Designing a minibinder against the SUN3 SUN domain

The target was the SUN domain of SUN domain-containing protein 3 from Macaca fascicularis. Its site combined an exposed strand, available for backbone pairing, with neighbouring loops bearing both hydrophobic and polar residues.

Target sequence: GASIIEAGTSESYKNNKAKLYWHGISFLNHEMPPDIILQPDVYPGNCWAFPGSQGHTLIKLATKIIPTAVTMEHISEKVSPSGNISSAPKEFSVYGITKKCEGEEIFLGQFIYNKTGTTVQTFELQHAVSEYLLCVKLNIFSNWGHPKYTCLYRFRVHGTPG

Starting binder, 81 residues: DELLADEDSPVRVEGPNGRSYWARLTLRIYRDSSDGEPYAHLEDTSDRDPEDDQAVLAAALRVHEPAFRRFFGDDFYDRLQ

A model of the two together, with the target as the first chain:
Amino acid sequence: GASIIEAGTSESYKNNKAKLYWHGISFLNHEMPPDIILQPDVYPGNCWAFPGSQGHTLIKLATKIIPTAVTMEHISEKVSPSGNISSAPKEFSVYGITKKCEGEEIFLGQFIYNKTGTTVQTFELQHAVSEYLLCVKLNIFSNWGHPKYTCLYRFRVHGTPG
Amino acid sequence: DELLADEDSPVRVEGPNGRSYWARLTLRIYRDSSDGEPYAHLEDTSDRDPEDDQAVLAAALRVHEPAFRRFFGDDFYDRLQ
């Protein structure tokens, strides 16, 4: 499947070392790597956090695609233990990377995850690309007010495989 | 490992589809004998639709908030955002 390229990815926010299990399955893992945003599991607290309101990650897709849309997913305020989602991303942009993730960056779009919208939000890319891409860079520029960190639950890239 | 806390809380839970039911939300906190650090198991005993899992987990975290703050600290609980 898809994977995270650590060299192009922000350092994680320092986590609590306590262990927590839901029905015997560990969550709030001390080792919540950015890879978690590529997995289908969306549980409160099971998100990749980076410090502050700005961060980025470089994603290697499972196969080359011509990207057409992205999906950003967060938890709802109803299931948030604090009753808010201030750590949710707000403004973000997406770039494609050419030449096997070593080439030029191609701007694909800039979007806002709306905290009052649905938990799963899909954004059509603003620029059409005519070549197959293996890597996508996600840049986060702001969050919904959390002073210490921003937390990403799931991010998906959609497109036409080659 | 040493049991530090064992709490049961019956709670009315509303699922994402609007259905509501009683859940028994249990929390057990243990001390890991190898490093002395606490760890916790959350479960419910209700027979529920898997679609409700997020709502039930969130309810469990909220109903047991005092225990989480007591044994793991405020920073731990606040990170559950």

All structures and effects on binding described here came from computational prediction, and none was measured in a laboratory.

At the start, binder A40 and L42, in strand 3, paired with the backbone of target K19, Y21 and H23, while two binder helices covered the adjoining surface. Each mutant was made from the template, meaning the best binder so far.

The first mutant, H41E/L57V/L80Y, was predicted to be deleterious. In the template, H41 lay against target Y21, L57 in helix 1 against target W22, F27, Y43 and P44, and L80 in helix 2 against target L28 and P81. Shortening L57 may have left a hydrophobic gap, but the mutant could not be placed reliably.

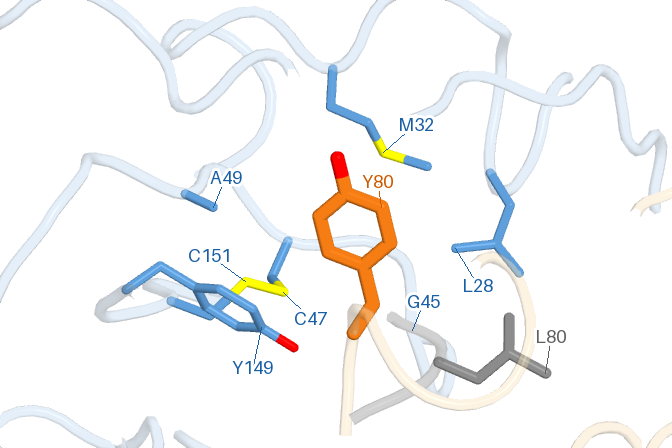
Binder L80Y near target L28, M32, G45 and Y149, with the old side chain gray, the new one orange and target residues blue. Here and below, any dashes link polar atoms that lie close in one sampled model; the description keeps to bonds found in a majority of the models.

D44H/Q54F/R62Q was predicted to be neutral, and the template stayed. H44 kept the contacts with target W22 and H23. In helix 1, F54 traded a hydrogen bond to the target V42 backbone for packing against Y43, P44 and V79, while Q62 lost the arginine's bonds to the target K78 and S80 backbone. Gain and loss may have cancelled.

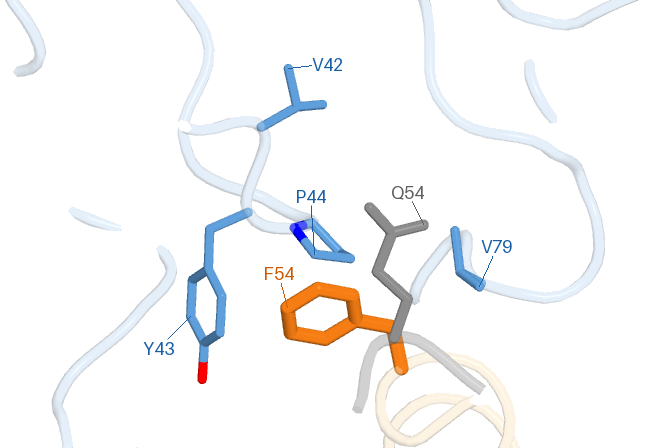
Binder Q54F beside target V42, Y43, P44 and V79.

With L42E/Y77L/L80I, the modelled interface deteriorated. L42 had rested against target W22 within the strand pairing, whereas Y77 had only grazed target P81. A charge beside that tryptophan was a plausible cost, although no dependable pose emerged to separate it from the other mutations.

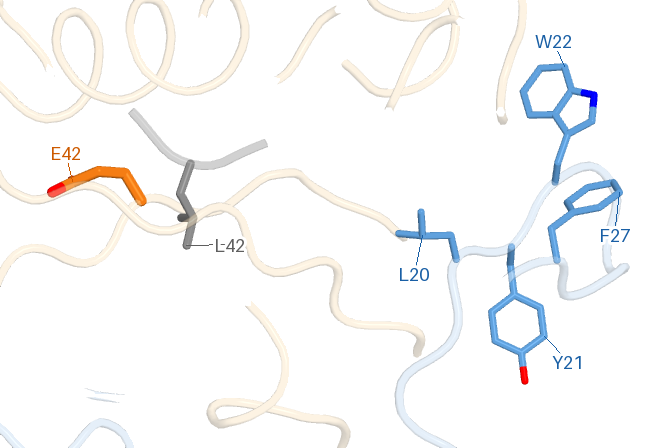
Binder L42E with target L20, Y21, W22 and F27.

Y39E/F68L/Q81K was predicted to be harmless, though it was not kept. Y39 had covered target K19 and Y21, F68 had touched target L20, and the terminal Q81 had hydrogen-bonded to target S82. The mutant's placement was uncertain, so contacts could not explain the tolerance.

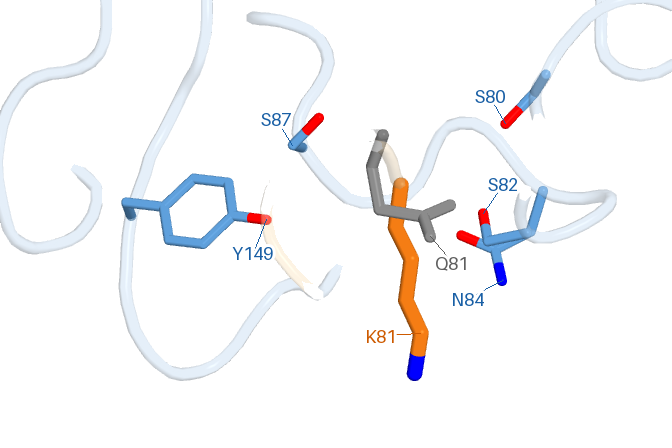
Binder Q81K with target S80, S82, N84, S87 and Y149.

Q54E/A67L/F72L/L80F left the modelled interface about as good as before, and the template unchanged. F80 retained target L28 and P81 and also reached L20, P44 and G45. L72 added a backbone hydrogen bond to target N16, and L67 made no lasting contact. E54 lost the bond to target V42 and put a charge beside Y43, perhaps offsetting the gains.

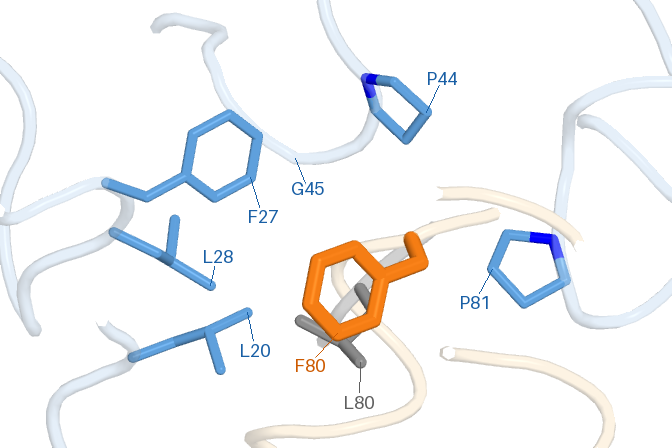
Binder L80F among target L20, F27, L28, P44, G45 and P81.

D44A/Q54A/Y77F was predicted to be beneficial and became the template. A44 preserved the contact with target W22 and the backbone bond to H23. A54 gave up the bond to target V42 and sat against P44, while F77 remained peripheral. Removing polar groups near hydrophobic surface may have made burial cheaper, but no single mutation could be credited.

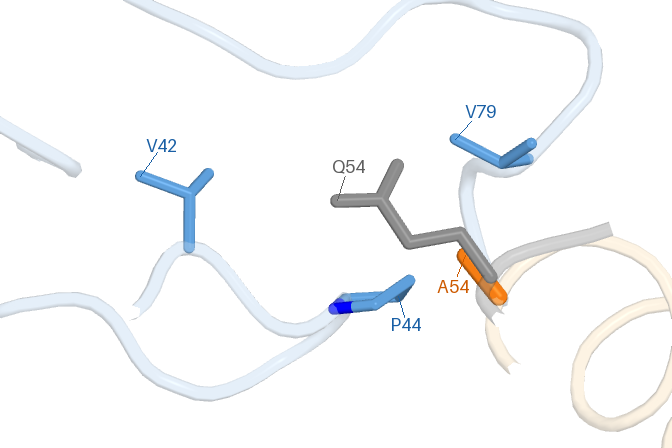
Binder Q54A beside target V42, P44 and V79.

E14I/G15M/A40D was predicted to be strongly harmful. In the template, E14 in strand 1 formed a salt bridge with target K78, G15 had no stable target contact, and A40 paired with target K19 and Y21. Aspartate generally suits strands poorly and might have disrupted that pairing, but without a trustworthy pose the cause remained open.

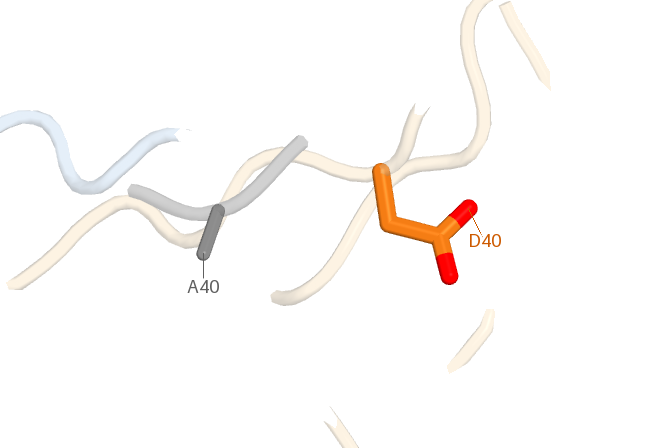
Binder A40D, with the old binder laid onto the new pose and no target residue near enough to draw.

Under R62D/F77H/Q81N, the modelled interface deteriorated sharply, and no reliable arrangement was found. R62 and F77 had only brushed the target loop spanning K78 to S82 in this template, while Q81 had leaned on target Y149. Reversing the charge at position 62 may have mattered, but these light contacts hardly explained so large a loss.

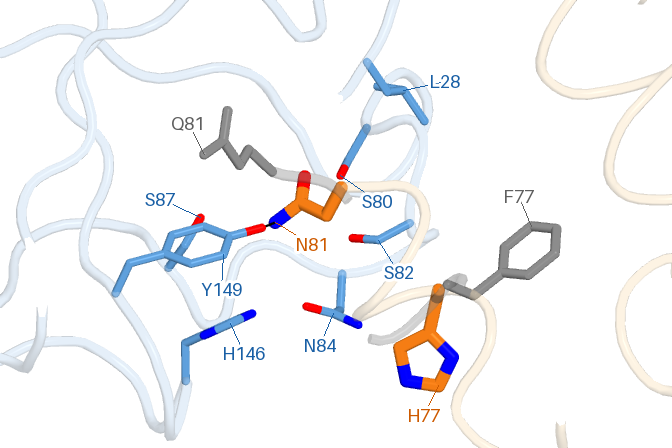
Binder Q81N and F77H with target L28, S80, S82, H146 and Y149.

A40I/A54F/F77T was predicted to be neutral and was set aside. I40 maintained the strand pairing and reached target L20, F54 spread over target F27, Y43, P44 and V79, and T77 stayed marginal. Meanwhile, binder F72 and F76 lost contact with target L20, suggesting that packing had been redistributed without net benefit.

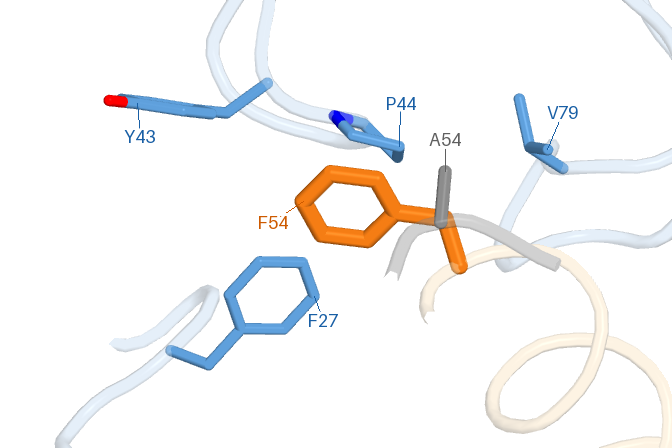
Binder A54F with target F27, Y43, P44 and V79.

With A55Y/F72L/L80F, the modelled interface improved greatly, giving a new template. Y55 in helix 1 lay against target V79, which alanine had scarcely reached. L72 exchanged target L20 for A18 and a backbone bond to N16. F80 again settled among target L20, L28, P44, G45 and P81, its backbone bonding to S80. F72L and L80F had already appeared in a neutral mutant, so the difference could have reflected Y55, the altered template or the absence of Q54E and A67L.

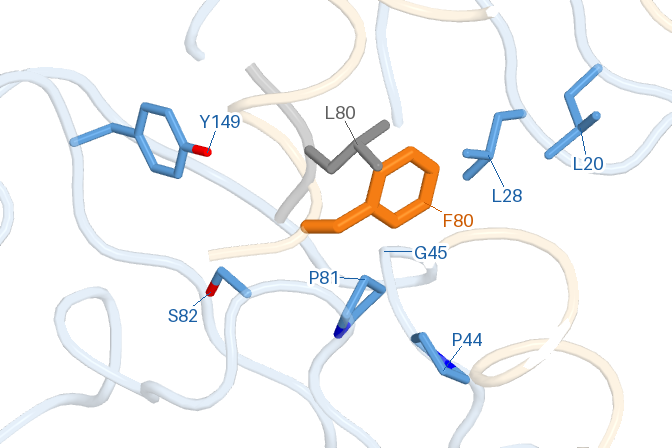
Binder L80F among target L20, L28, P44, G45, P81, S82 and Y149.

Y55N/V56A/P66R/L72F was predicted to be deleterious. N55 largely withdrew from target V79, and F72 returned to target L20, losing the bond to N16. A56 touched target W22, but binder D53 lost its hold on that residue, and R66 made no steady contact. The result was consistent with useful roles for Y55 and L72, without isolating either.

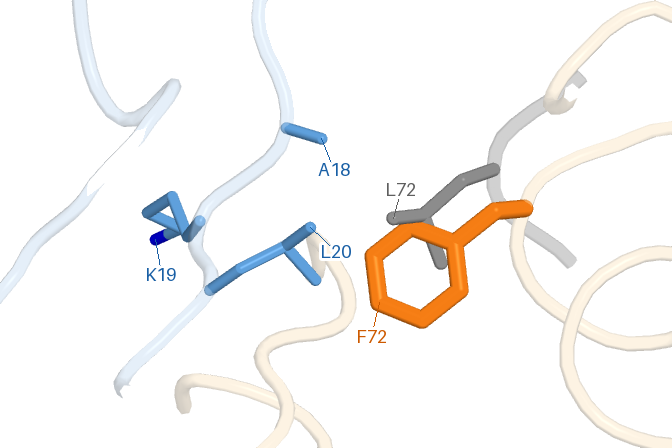
Binder L72F beside target A18, K19 and L20.

S9G/A44D/A54E/F68L made the modelled interface deteriorate markedly. D44 made a backbone bond to target H23 but lacked the alanine's packing against W22, E54 lay against target Y43 and V79, and L68 no longer reached target L20. Position 9 stayed out of contact. Added charge and lost packing may have combined, since D44, E54 and L68 had each been present in earlier neutral mutants.

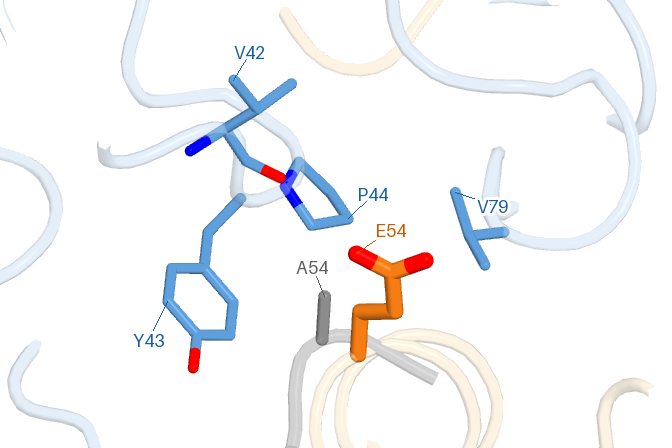
Binder A54E beside target V42, Y43, P44 and V79.

A54L/D75Y/Q81H was predicted to be very harmful. A54 had contacted target Y43, D75 had skimmed target N15 and N16, and Q81 had touched target S82 and made a backbone bond to S87. The mutant's pose was too uncertain to interpret. Size at position 54 alone was an unlikely explanation, because phenylalanine had been tolerated there twice.

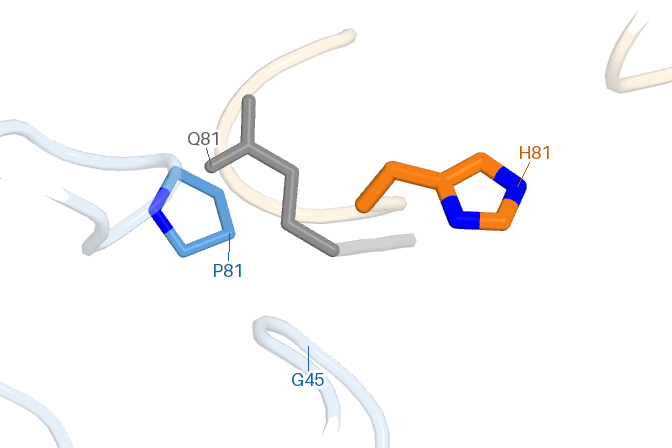
Binder Q81H near target G45 and P81, with the old binder laid onto the new pose.

D6R/V11A/E43T/P66E was predicted to be helpful and was adopted. T43 rested against target H23, where glutamate had made only glancing contact, and the other three positions had no persistent target contact. Threonine suits strands, and replacing proline can steady a helix, so the gain may have come partly from the binder's own fold.

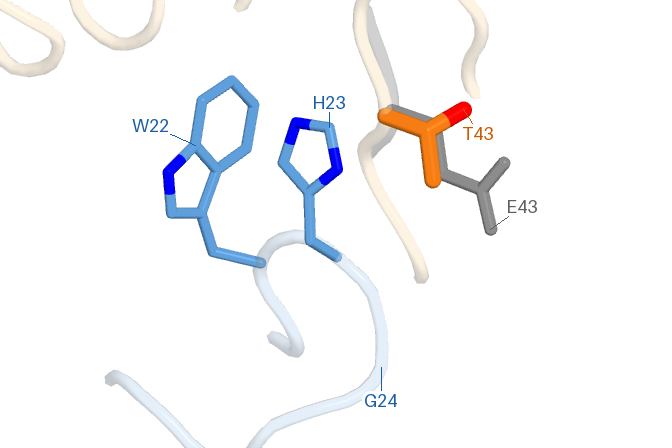
Binder E43T beside target W22, H23 and G24.

This mutant was the best design overall, with a modelled interface that was confidently placed and far better than the starting one. It carried D6R, V11A, E43T, D44A, Q54A, A55Y, P66E, F72L, Y77F and L80F.

Final sequence: DELLAREDSPARVEGPNGRSYWARLTLRIYRDSSDGEPYAHLTATSDRDPEDDAYVLAAALRVHEEAFRRFLGDDFFDRFQ

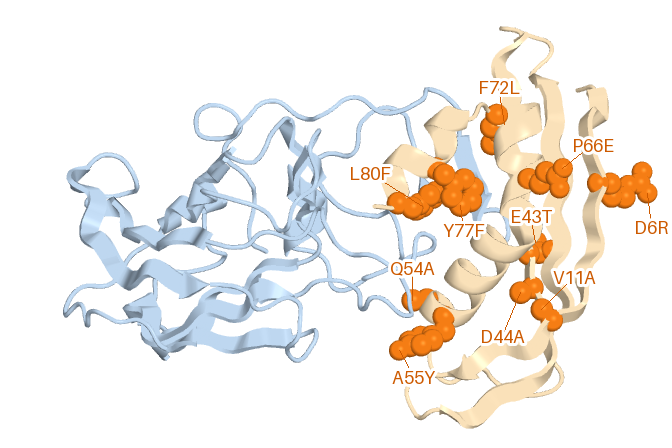
The final complex, with the target pale blue, the binder pale orange and side chains that differ from the start as orange spheres.

Because mutations always came in groups, the preferences of single positions remained inferences. The predictions favored a binder strand paired with target K19, Y21 and H23, with alanine or isoleucine at binder position 40, leucine at 42, threonine at 43 and alanine at 44. In helix 1, they favored D53 hydrogen-bonding to target W22, A54 and L57 against the target patch around Y43, Y55 against target V79, and R62 reaching the target K78 and S80 backbone. Further along, they favored F68 against target L20, L72 beside target A18, and an aromatic F80 among target L28, P44, G45 and P81, followed by a polar Q81 bonding to target S86, S87 and H146.

The changes to avoid, according to the predictions, were acidic residues at binder positions 40 to 42 and 62, and shorter side chains at 55 and 57. Acids at 44 and 54 combined with a smaller residue at 68 were also disfavored.